Designing a minibinder against a Nocardia AMP-dependent synthetase/ligase domain protein

The target was an AMP-dependent synthetase/ligase domain-containing protein from Nocardia, and the sequence used may be one domain of it.

Target: MERAVPEILSAVERHRLVDEWANGVELYDVPSVAMLIECGRRVPALRTAVRCGDHILTYAELYERLDGGVTGAAGPTLDDLARLLCDIAAAAEFGAVLAELGPAGTGLKPVAVAAAADDRRAVAADQRACSVDRAYGSPDVRLLATGWDTTDAAVELLAALADGATLVLATAAQRAEAAALAELIASTAPTHVVADAATLAGLAFLPSPALPSVRRWDVFGNDCPAALSELLRGLAPGSCAGFAYTTPQYAGVAARGPLDGSGRVRPIPGARLLVLDESLRLVPPGRSGRVYVGGSALALELDGHAEGFVDDPFAPGGRLVRTEVHGGWTADGWLLLDMIESAAAPAVSDQTGRSIPSDFAAGEGYAAA

Starting binder: SLEERRRRVKKDILGVIDRVAKLYGVGPDDEEMKQTIFDQLEKNYEEFGDNPDLFDEAWDEYFNS

The predicted pose of the binder on its target:
């Protein structure tokens, strides 16, 4: 067992690691998840809320199904949105007819839905800060080209509802084929695209990949080519792109950074990131340790399991989750996220960090991130 | 004209080669990576069928300047 250097941090160094760099900006007067869900009830009833393949749900239809499937006495929750997404995606992928489903839908559950407290204001603050167009009556289109059976997908739906936008879900076939994805982006004209790095890298191989509607790219996953941001700027001049770090036990994005291959991030508002050794002691800047995530969007459990959740040794009453990721703080307060590079690392990267898809869309290992 | 169409198609192919080479940092001396992206790009350009020689011409022009 490799042990980190014993803690020799001064009170100043400890304060920097625990109180300054670890925390995203404090949240102020941010609407609750319940309030954001209510915003969509004022959207014109016939506007498209969700599209997946040939299946289209208007705002009226979406809210009718949402209300019919409510599981809690306090009204719709993020978990209710996640179940609704699973029903819509299942209809598109497996041919079910949404109109013939009862209030319980397909009964399918998302694979990784964190149990939620309704007060996940960090989610709302992050999504609002990333919104490109806030004009009511000038609908934005947001495109999700990652898995739809997760809490993060439900957060994307929440953001769309709060802004009166349309959420487009890419089908599995559309995610797997760069040409199909590009056609979906071109035909639906999203301003905001969420995808993993390998999926977007596949667009480089297309003959005419201009996608000028896109103003923001949220990029997930490890093994990001360093020049991916240049590719995306070429596809959508004037767009911006960012690296987004997520973990299943935290609703939505936990940290963000530049899309430059470094893996450096800072916590989003309300999020907390620490680098700890196996004894839950602070790891000094310049050293690697296990990344732990806490903050206001941290789940109580994941799929009924609380494994990896610990009491925050530095904040009484706080909780953290142990992630699968290692990292270290730089001297200037960036968290460098190291990929776990054990002897069993996927064989999809060469030693220069370059990755080439075995087909157009994505390398198999990159889709798993 | 036919010559104008061929010139435009070749320019487009050069653009794709440049984009992929830059994305993966492939220089003229990186023969293994060049072969990898060649194989993938050649497969894609089978669908542009009328001009199979243009891909080879563009490839040689880009890397052998």
């Amino acid at each position: 067992m490799e042990r980190a250097v014993p803690e020799i941090l001064s009170a100043v160094e400890r304060h920097r690691l625990v109180d300054e760099w670890a925390n995203g900006v404090e949240l102020y007067d941010v609407p609750s998840v319940a309030m954001l869900i209510e915003c969509g009830r004022r959207v014109p009833a016939l506007r498209t809320a969700v599209r997946c393949g040939d299946h289209i749900l208007t705002y009226a239809e979406l809210y009718e199904r949402l209300d019919g499937g409510v599981t809690g006495a306090a009204g719709p929750t993020l978990d209710d949105l996640a179940r609704l997404l699973c029903d819509i995606a299942a209809a598109a992928e497996f041919g079910a007819v949404l109109a013939e489903l009862g209030p319980a839908g397909t009964g399918l559950k998302p694979v990784a839905v964190a149990a939620a407290a309704d007060d996940r204001r960090a989610v709302a603050a992050d999504q609002r800060a990333c919104s490109v167009d806030r004009a009511y009556g000038s609908p934005d289109v947001r495109l999700l080209a990652t898995g739809w059976d997760t809490t993060d997908a439900a957060v994307e739906l929440l953001a769309a509802l709060a802004d009166g936008a349309t959420l487009v879900l890419a089908t599995a076939a559309q995610r797997a084929e760069a040409a199909a994805l590009a056609e979906l982006i071109a035909s639906t004209a999203p301003t905001h695209v969420v995808a993993d790095a390998a999926t977007l890298a596949g667009l480089a191989f297309l003959p005419s990949p201009a996608l000028p509607s896109v103003r923001r790219w949220d990029v997930f996953g490890n093994d990001c080519p360093a020049a991916l941001s240049e590719l995306l700027r070429g596809l959508a001049p004037g767009s911006c792109a960012g690296f987004a770090y997520t973990t299943p036990q935290y609703a939505g994005v936990a940290a963000r950074g530049p899309l430059d291959g470094s893996g450096r991030v800072r916590p989003i508002p309300g999020a907390r990131l620490l680098v700890l050794d196996e004894s839950l002691r602070l790891v000094p800047p310049g050293r690697s340790g296990r990344v732990y995530v806490g903050g206001s969007a941290l789940a109580l459990e994941l799929d009924g399991h609380a494994e990896g959740f610990v009491d925050d040794p530095f904040a009484p009453g706080g909780r953290l989750v142990r992630t699968e990721v290692h990292g270290g703080w730089t001297a200037d307060g960036w968290l460098l996220l190291d990929m776990i590079e054990s002897a069993a690392a996927p064989a999809v990267s060469d030693q220069t960090g370059r990755s080439i898809p075995s087909d157009f869309a994505a390398g198999e290992g990159y889709a798993a991130a | 004209s036919l010559e104008e169409r061929r010139r435009r198609v070749k320019k487009d192919i050069l653009g794709v080669i440049d984009r992929v080479a830059k994305l993966y940092g492939v220089g003229p001396d990186d023969e293994e990576m060049k072969q990898t992206i060649f194989d993938q790009l050649e497969k894609n350009y089978e669908e542009f069928g009328d001009n199979p020689d243009l891909f080879d011409e563009a490839w040689d022009e880009y890397f052998n300047s």

The site combined a hydrophobic patch (Ala201, Ala204, Phe205, Leu206, Pro207, Ala227, Leu231) with charged neighbours such as Glu230 and Arg354. The 65-residue binder faced it mainly with its first two helices. Below, residues numbered up to 65 belong to the binder and higher numbers to the target.

All structures and binding changes were computed, and none was checked by measurement. Each mutant was built on and compared with the parent, the best design up to that point.

1. Q40F+E42K+G49K. Gln40 in helix 2 lay against Phe205, while Glu42 and Gly49 had no lasting contact with the target. The predicted effect was strongly negative. The mutant could not be placed reliably, and the contacts did not reveal whether the new ring, the added positive charge or their combination was responsible.

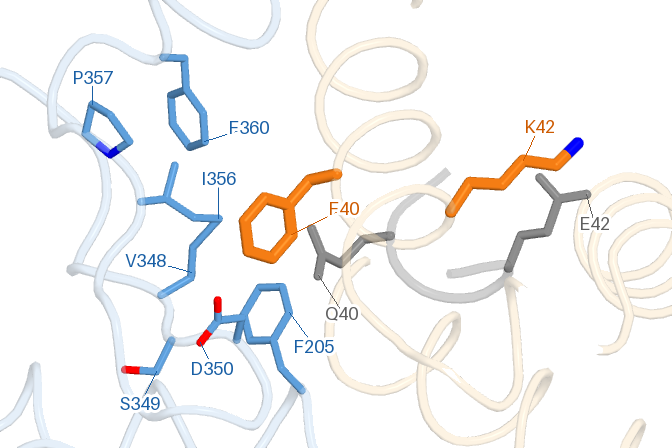
Q40F and E42K near target Phe205, Asp350 and Ile356, with old side chains gray, new ones orange and target residues blue. Only one of the repeated predictions is pictured each time, with dashes for its possible hydrogen bonds; the text goes by what most predictions agree on, which may be fewer bonds.

2. R19F+Q40N+K43H. Arg19 in helix 1 hydrogen-bonded to the backbone of Ala204 and Leu206, Gln40 touched Phe205, and Lys43 formed a salt bridge with Asp359. Computed binding went down sharply, leaving no dependable pose. Phenylalanine cannot make those hydrogen bonds and histidine is mostly uncharged, so two polar links may have gone at once.

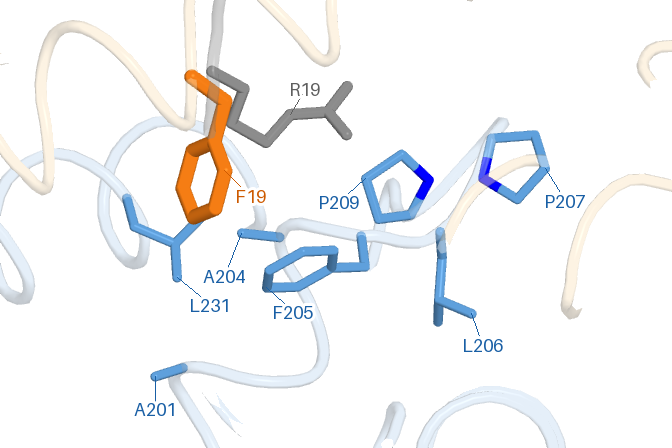
R19F overlaid on the parent's pose, beside target Ala204, Leu206 and Pro209.

3. R19E+V20A+L23A. All three sat in helix 1: Arg19 at the target backbone, Val20 against Ala204 and Phe205, and Leu23 among Ala201, Pro225, Ala227, Leu228 and Leu231. The mutant came out far behind in the prediction, with its placement uncertain. Two alanines probably buried too little surface, and glutamate is a poor partner for backbone carbonyls.

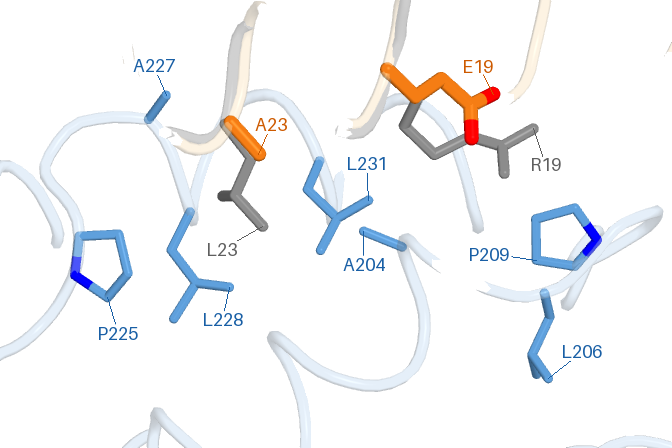
R19E and L23A overlaid on the parent's pose, near target Ala204, Leu206 and Leu231.

4. R19K+L23M+L41F. Besides Arg19 at the backbone and Leu23 in its hydrophobic niche, this changed Leu41, which rested on Phe205. It underperformed badly in silico, and no clear binding mode emerged. Each substitution kept its chemical class, which suggested that shape mattered as well as charge and hydrophobicity.

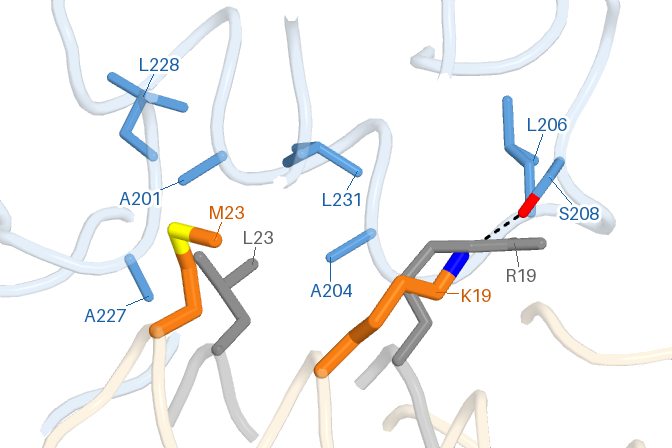
L23M and R19K with target Ala201, Ala204, Leu206 and Leu231.

5. R19M+V26W+N44Q. Arg19 held its backbone hydrogen bonds, Val26 lay in a loop without a regular target partner, and Asn44 only grazed Phe205. The set was predicted to boost binding and became the parent. In an adjusted pose, Met19 touched Ala204, Glu230 and Leu231, Gln44 reached Ala179 and Leu206, and Trp26 remained unengaged. Lys22 paired with Glu230 and Lys43 with Glu177. These gains apparently outweighed the lost hydrogen bonds, the lost Leu23–Leu231 and Leu41–Phe205 contacts, and Asp18 approaching the like-charged Glu230.

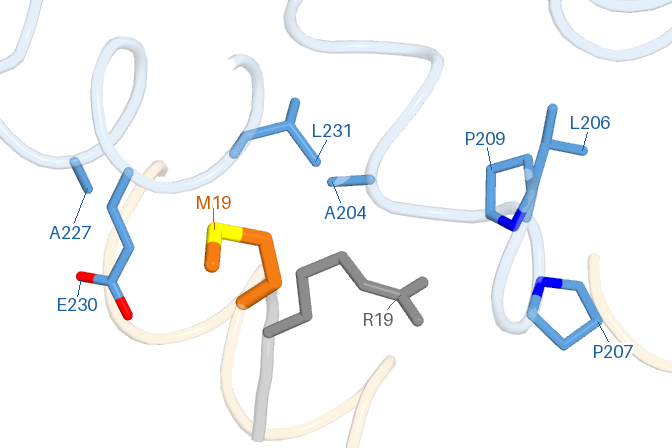
R19M beside target Ala204, Glu230 and Leu231.

6. L23W+T36S+Q40Y. Leu23 nestled against Ala201, Pro225, Ala227 and Leu228, while Thr36 and Gln40 both met Phe205. Computed binding fell steeply, and the model found no convincing arrangement. Tryptophan may have been too large for the niche, although both Phe205 contacts were altered too.

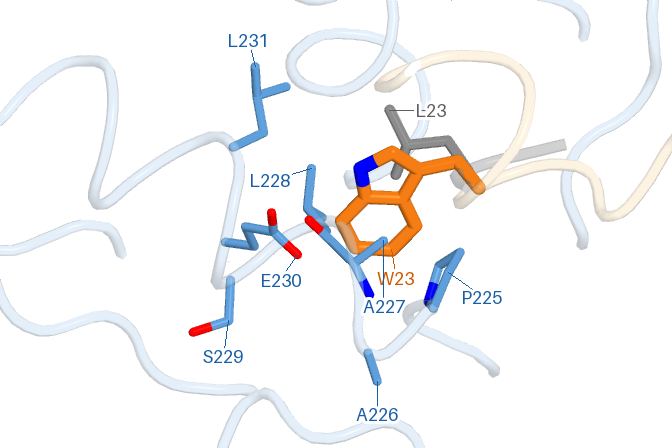
L23W overlaid on the parent's pose, near target Pro225, Ala227 and Leu228.

7. E32F+M33L+K43F. Glu32 and Met33 in helix 2 had no consistent partners, whereas Lys43 paired with Glu177. The predicted effect was large and negative. The binder moved, and none of the new side chains settled against the target. Giving up a salt bridge for hydrophobic groups with nothing to bury against was a likely cost.

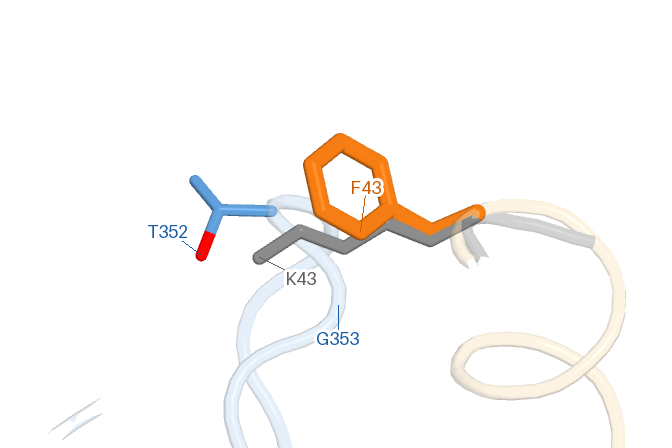
K43F with the old binder overlaid on the new pose, near target Thr352 and Gly353.

8. V20L+Q40I+Y45I. Val20 contacted Ala204 and Phe205, Gln40 also met Phe205, and the loop residue Tyr45 leaned on Pro207. The mutant fell far behind in the prediction and lacked a trustworthy pose. Leucine may have crowded position 20, and isoleucine gave up the flat aromatic face that often suits proline.

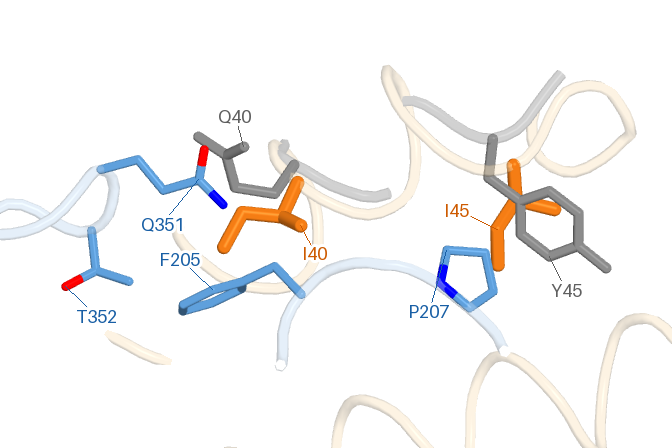
Q40I and Y45I overlaid on the parent's pose, near target Phe205 and Pro207.

9. D12E+M33E+Q40I. Asp12 in helix 1 touched Pro207 and hydrogen-bonded to Ser208, Met33 was unengaged, and Gln40 bordered Phe205. These substitutions were predicted to diminish binding greatly, with no secure placement. The longer acid at position 12 might have missed Ser208, but Q40I, shared with mutant 8, was also suspect.

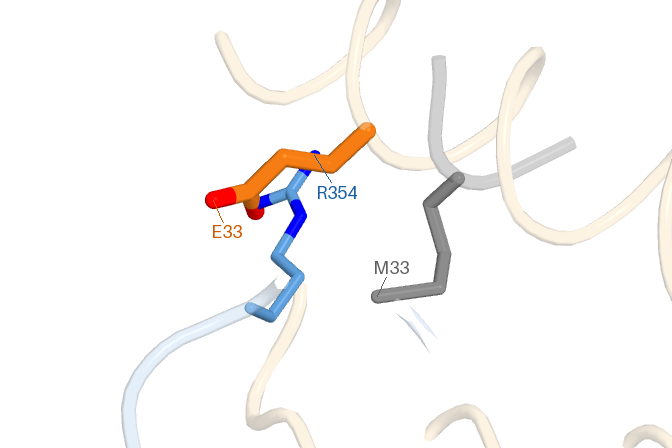
M33E overlaid on the parent's pose, beside target Arg354.

10. D12E+K22R+M33K. Asp12 met Pro207 and Ser208, Lys22 paired with Glu230, and Met33 had no fixed partner. The mutant underperformed by a wide margin in silico, and its pose was unresolved. D12E had now accompanied two losses, hinting that side-chain length mattered there, though Met33 had also become charged both times.

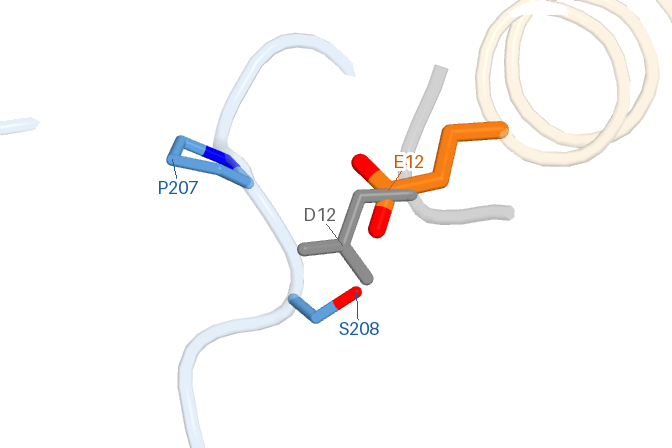
D12E beside target Pro207 and Ser208.

11. L23F+D30W+Q40T. Leu23 occupied its niche, Asp30 in a loop formed a salt bridge with Arg354, and Gln40 touched Phe205. Computed binding dropped heavily, with no credible complex. A ring at position 23 may again have been too bulky, and tryptophan could not supply the charge that complemented Arg354.

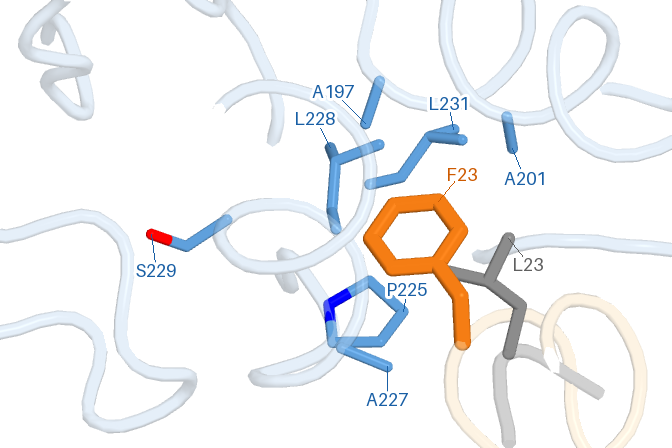
L23F overlaid on the parent's pose, among target Ala201, Pro225, Ala227 and Leu228.

12. D12N+Q44H+Y45F. Asp12 engaged Pro207 and Ser208, Gln44 lay against Ala179 and Leu206, and Tyr45 covered Pro207. The prediction put this mutant far behind, without a reliable pose. The contacts offered no clear explanation for so large a response to modest changes.

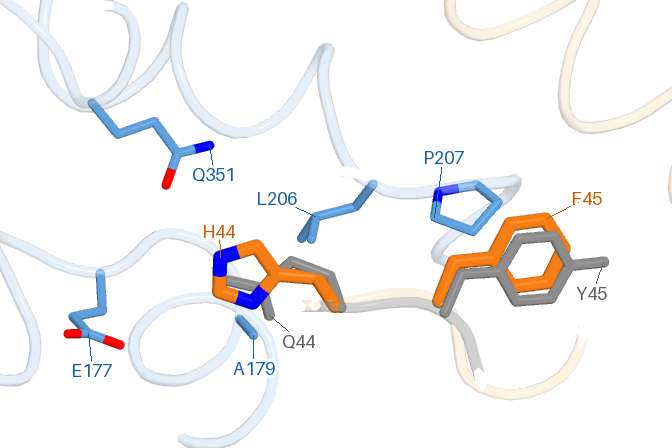
Q44H and Y45F overlaid on the parent's pose, near target Ala179, Leu206 and Pro207.

13. M19R+T36E+Q44N. Met19 touched Ala204, Glu230 and Leu231, Thr36 met Phe205, and Gln44 contacted Ala179 and Leu206. The mutant outperformed the parent in silico and replaced it. As the binder repositioned, Arg19 regained its hydrogen bonds to the Ala204 and Leu206 backbone, while Glu36 and Asn44 kept their predecessors' partners. Glu230 lost both its salt bridge to Lys22 and its unfavorable neighbour Asp18. The restored hydrogen bonds plausibly helped, though their effect was not isolated.

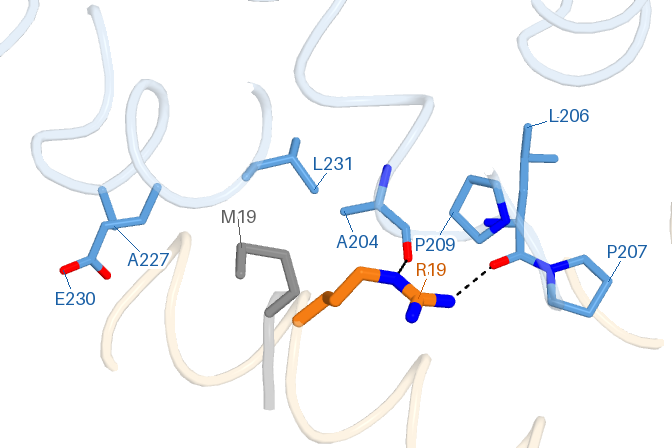
M19R beside target Ala204, Leu206, Pro209 and Leu231.

14. L23V+Q40F+G49K. Leu23 contacted Ala201, Pro225, Ala227, Leu228 and Leu231, Gln40 touched only Phe205, and Gly49 in helix 3 had no regular partner. Computed binding went up, making this the new parent. Val23 sat against Ala201, Ala204, Ala227 and Leu231, Phe40 spanned Ala178, Ala179, Phe205 and Leu206, and Lys49 stayed unengaged. The altered pose added Val16–Pro207 and Tyr24–Ala201 contacts and the Asp30–Arg354 salt bridge, while Glu36 left Phe205 and Asn44 left Leu206. A smaller residue at 23 may have let the ring at 40 seat well. Mutant 1 had also carried Q40F and G49K, so their value evidently depended on the surrounding sequence.

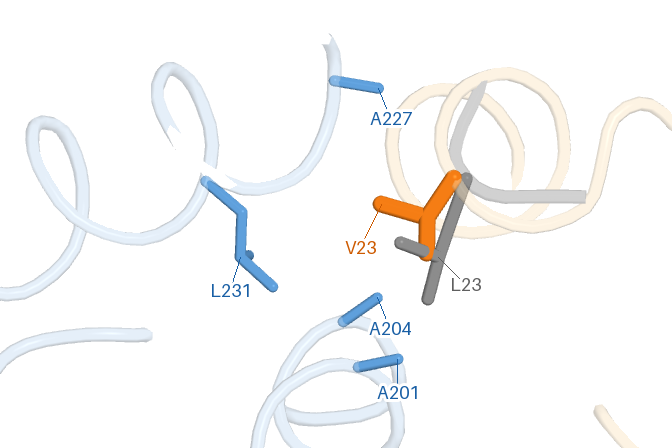
L23V with the old binder overlaid on the new pose, among target Ala201, Ala204, Ala227 and Leu231.

15. E36R+N44F+Y45F. Glu36 touched Thr352, Asn44 met Ala179, and Tyr45 rested on Pro207. The predicted effect was severely negative, and the binding mode became uncertain. Arginine might have been repelled by Arg354, or a ring at 44 might have been crowded. Y45F, shared with mutant 12, could also have contributed.

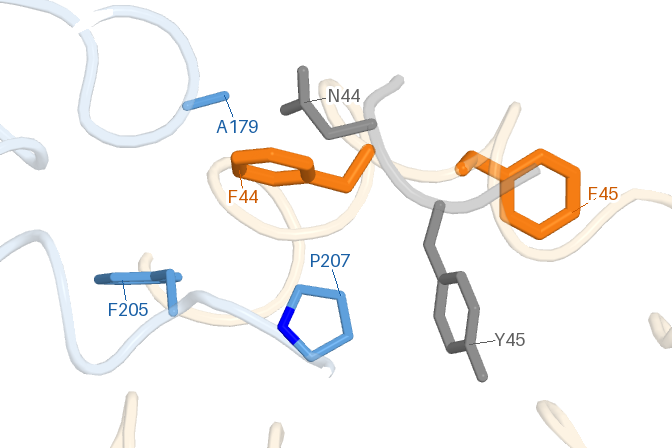
N44F and Y45F overlaid on the parent's pose, near target Ala179, Phe205 and Pro207.

16. R19D+Y24W+F40Y. Arg19 bonded to the target backbone, Tyr24 touched Ala201, Phe205, Asp350 and Ile356, and Phe40 covered Ala178, Ala179, Phe205 and Leu206. This combination was predicted to diminish binding drastically, and no pose could be trusted. Aspartate could not replace arginine's hydrogen bond donors, and the larger aromatics may have fitted poorly.

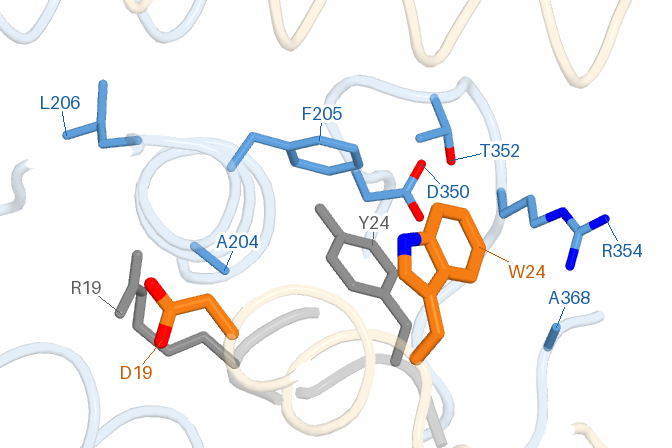
Y24W and R19D overlaid on the parent's pose, near target Ala204, Phe205, Leu206 and Asp350.

17. M33D+E36L+F40M. Met33 brushed Arg354, Glu36 touched Thr352, and Phe40 spanned its hydrophobic patch. Computed binding was essentially unchanged, so the parent was kept. In a rearranged pose, Asp33 found no partner, and Leu36 and Met40 each touched only Phe205. Trp26 also reached Phe205, Asn44 regained Leu206, and Tyr24 hydrogen-bonded to the Ala201 backbone. These gains seemed to offset the narrower reach at 40 and the loss of Asp12–Pro207, Val23–Ala204 and Asp30–Arg354.

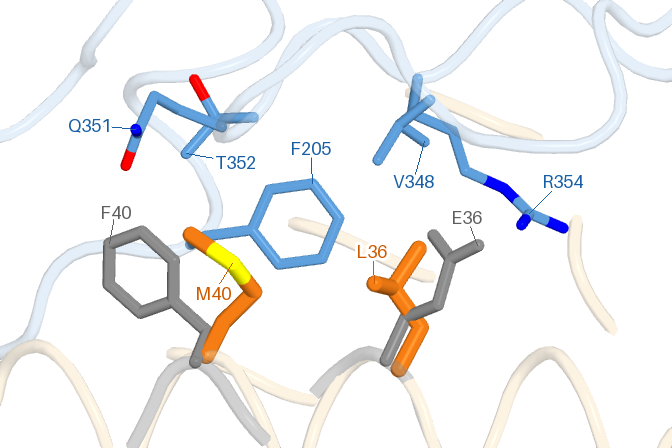
F40M and E36L with the old binder overlaid on the new pose, near target Phe205 and Thr352.

The best design overall was mutant 14, which differed from the start by L23V+V26W+T36E+Q40F+G49K. It came out far ahead of the start in the prediction, with a confidently modelled interface.

Final binder: SLEERRRRVKKDILGVIDRVAKVYGWGPDDEEMKQEIFDFLEKNYEEFKDNPDLFDEAWDEYFNS

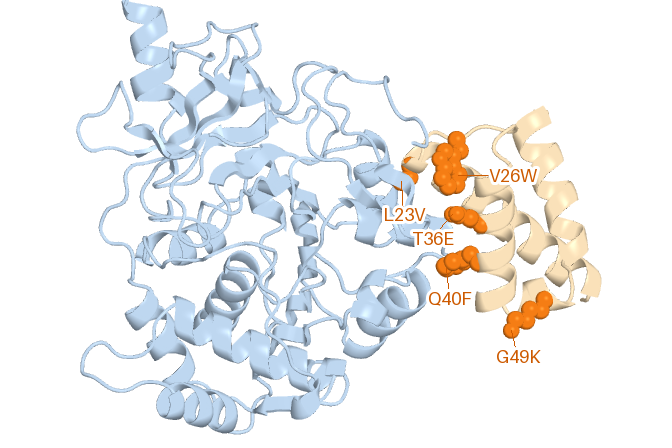
The whole final complex, with the target pale blue, the binder pale orange and side chains that differ from the start as orange spheres.

Overall, the predictions favored a close hydrophobic fit around target Phe205, provided by binder Val16, Val20, Tyr24, Ile37 and Phe40, with Asp12, Val16, Leu41 and Tyr45 around Pro207. Position 23 suited a compact aliphatic residue, valine or leucine. Position 40 did best with phenylalanine alongside Val23, though methionine matched it in combination with other changes. Position 19 favored arginine for its hydrogen bonds to the target backbone, with methionine a workable alternative. Around the edge, the preferred design paired Lys22 with Glu230, Asp30 with Arg354 and Lys43 with Glu177, and kept a small amide, Asn44, against Ala179.

The predictions argued against acids at 19, aromatics at 23, replacing Asp12 or Tyr45, and trading salt bridges for hydrophobic groups. Every mutant combined three substitutions, so these preferences remained inferences about individual positions.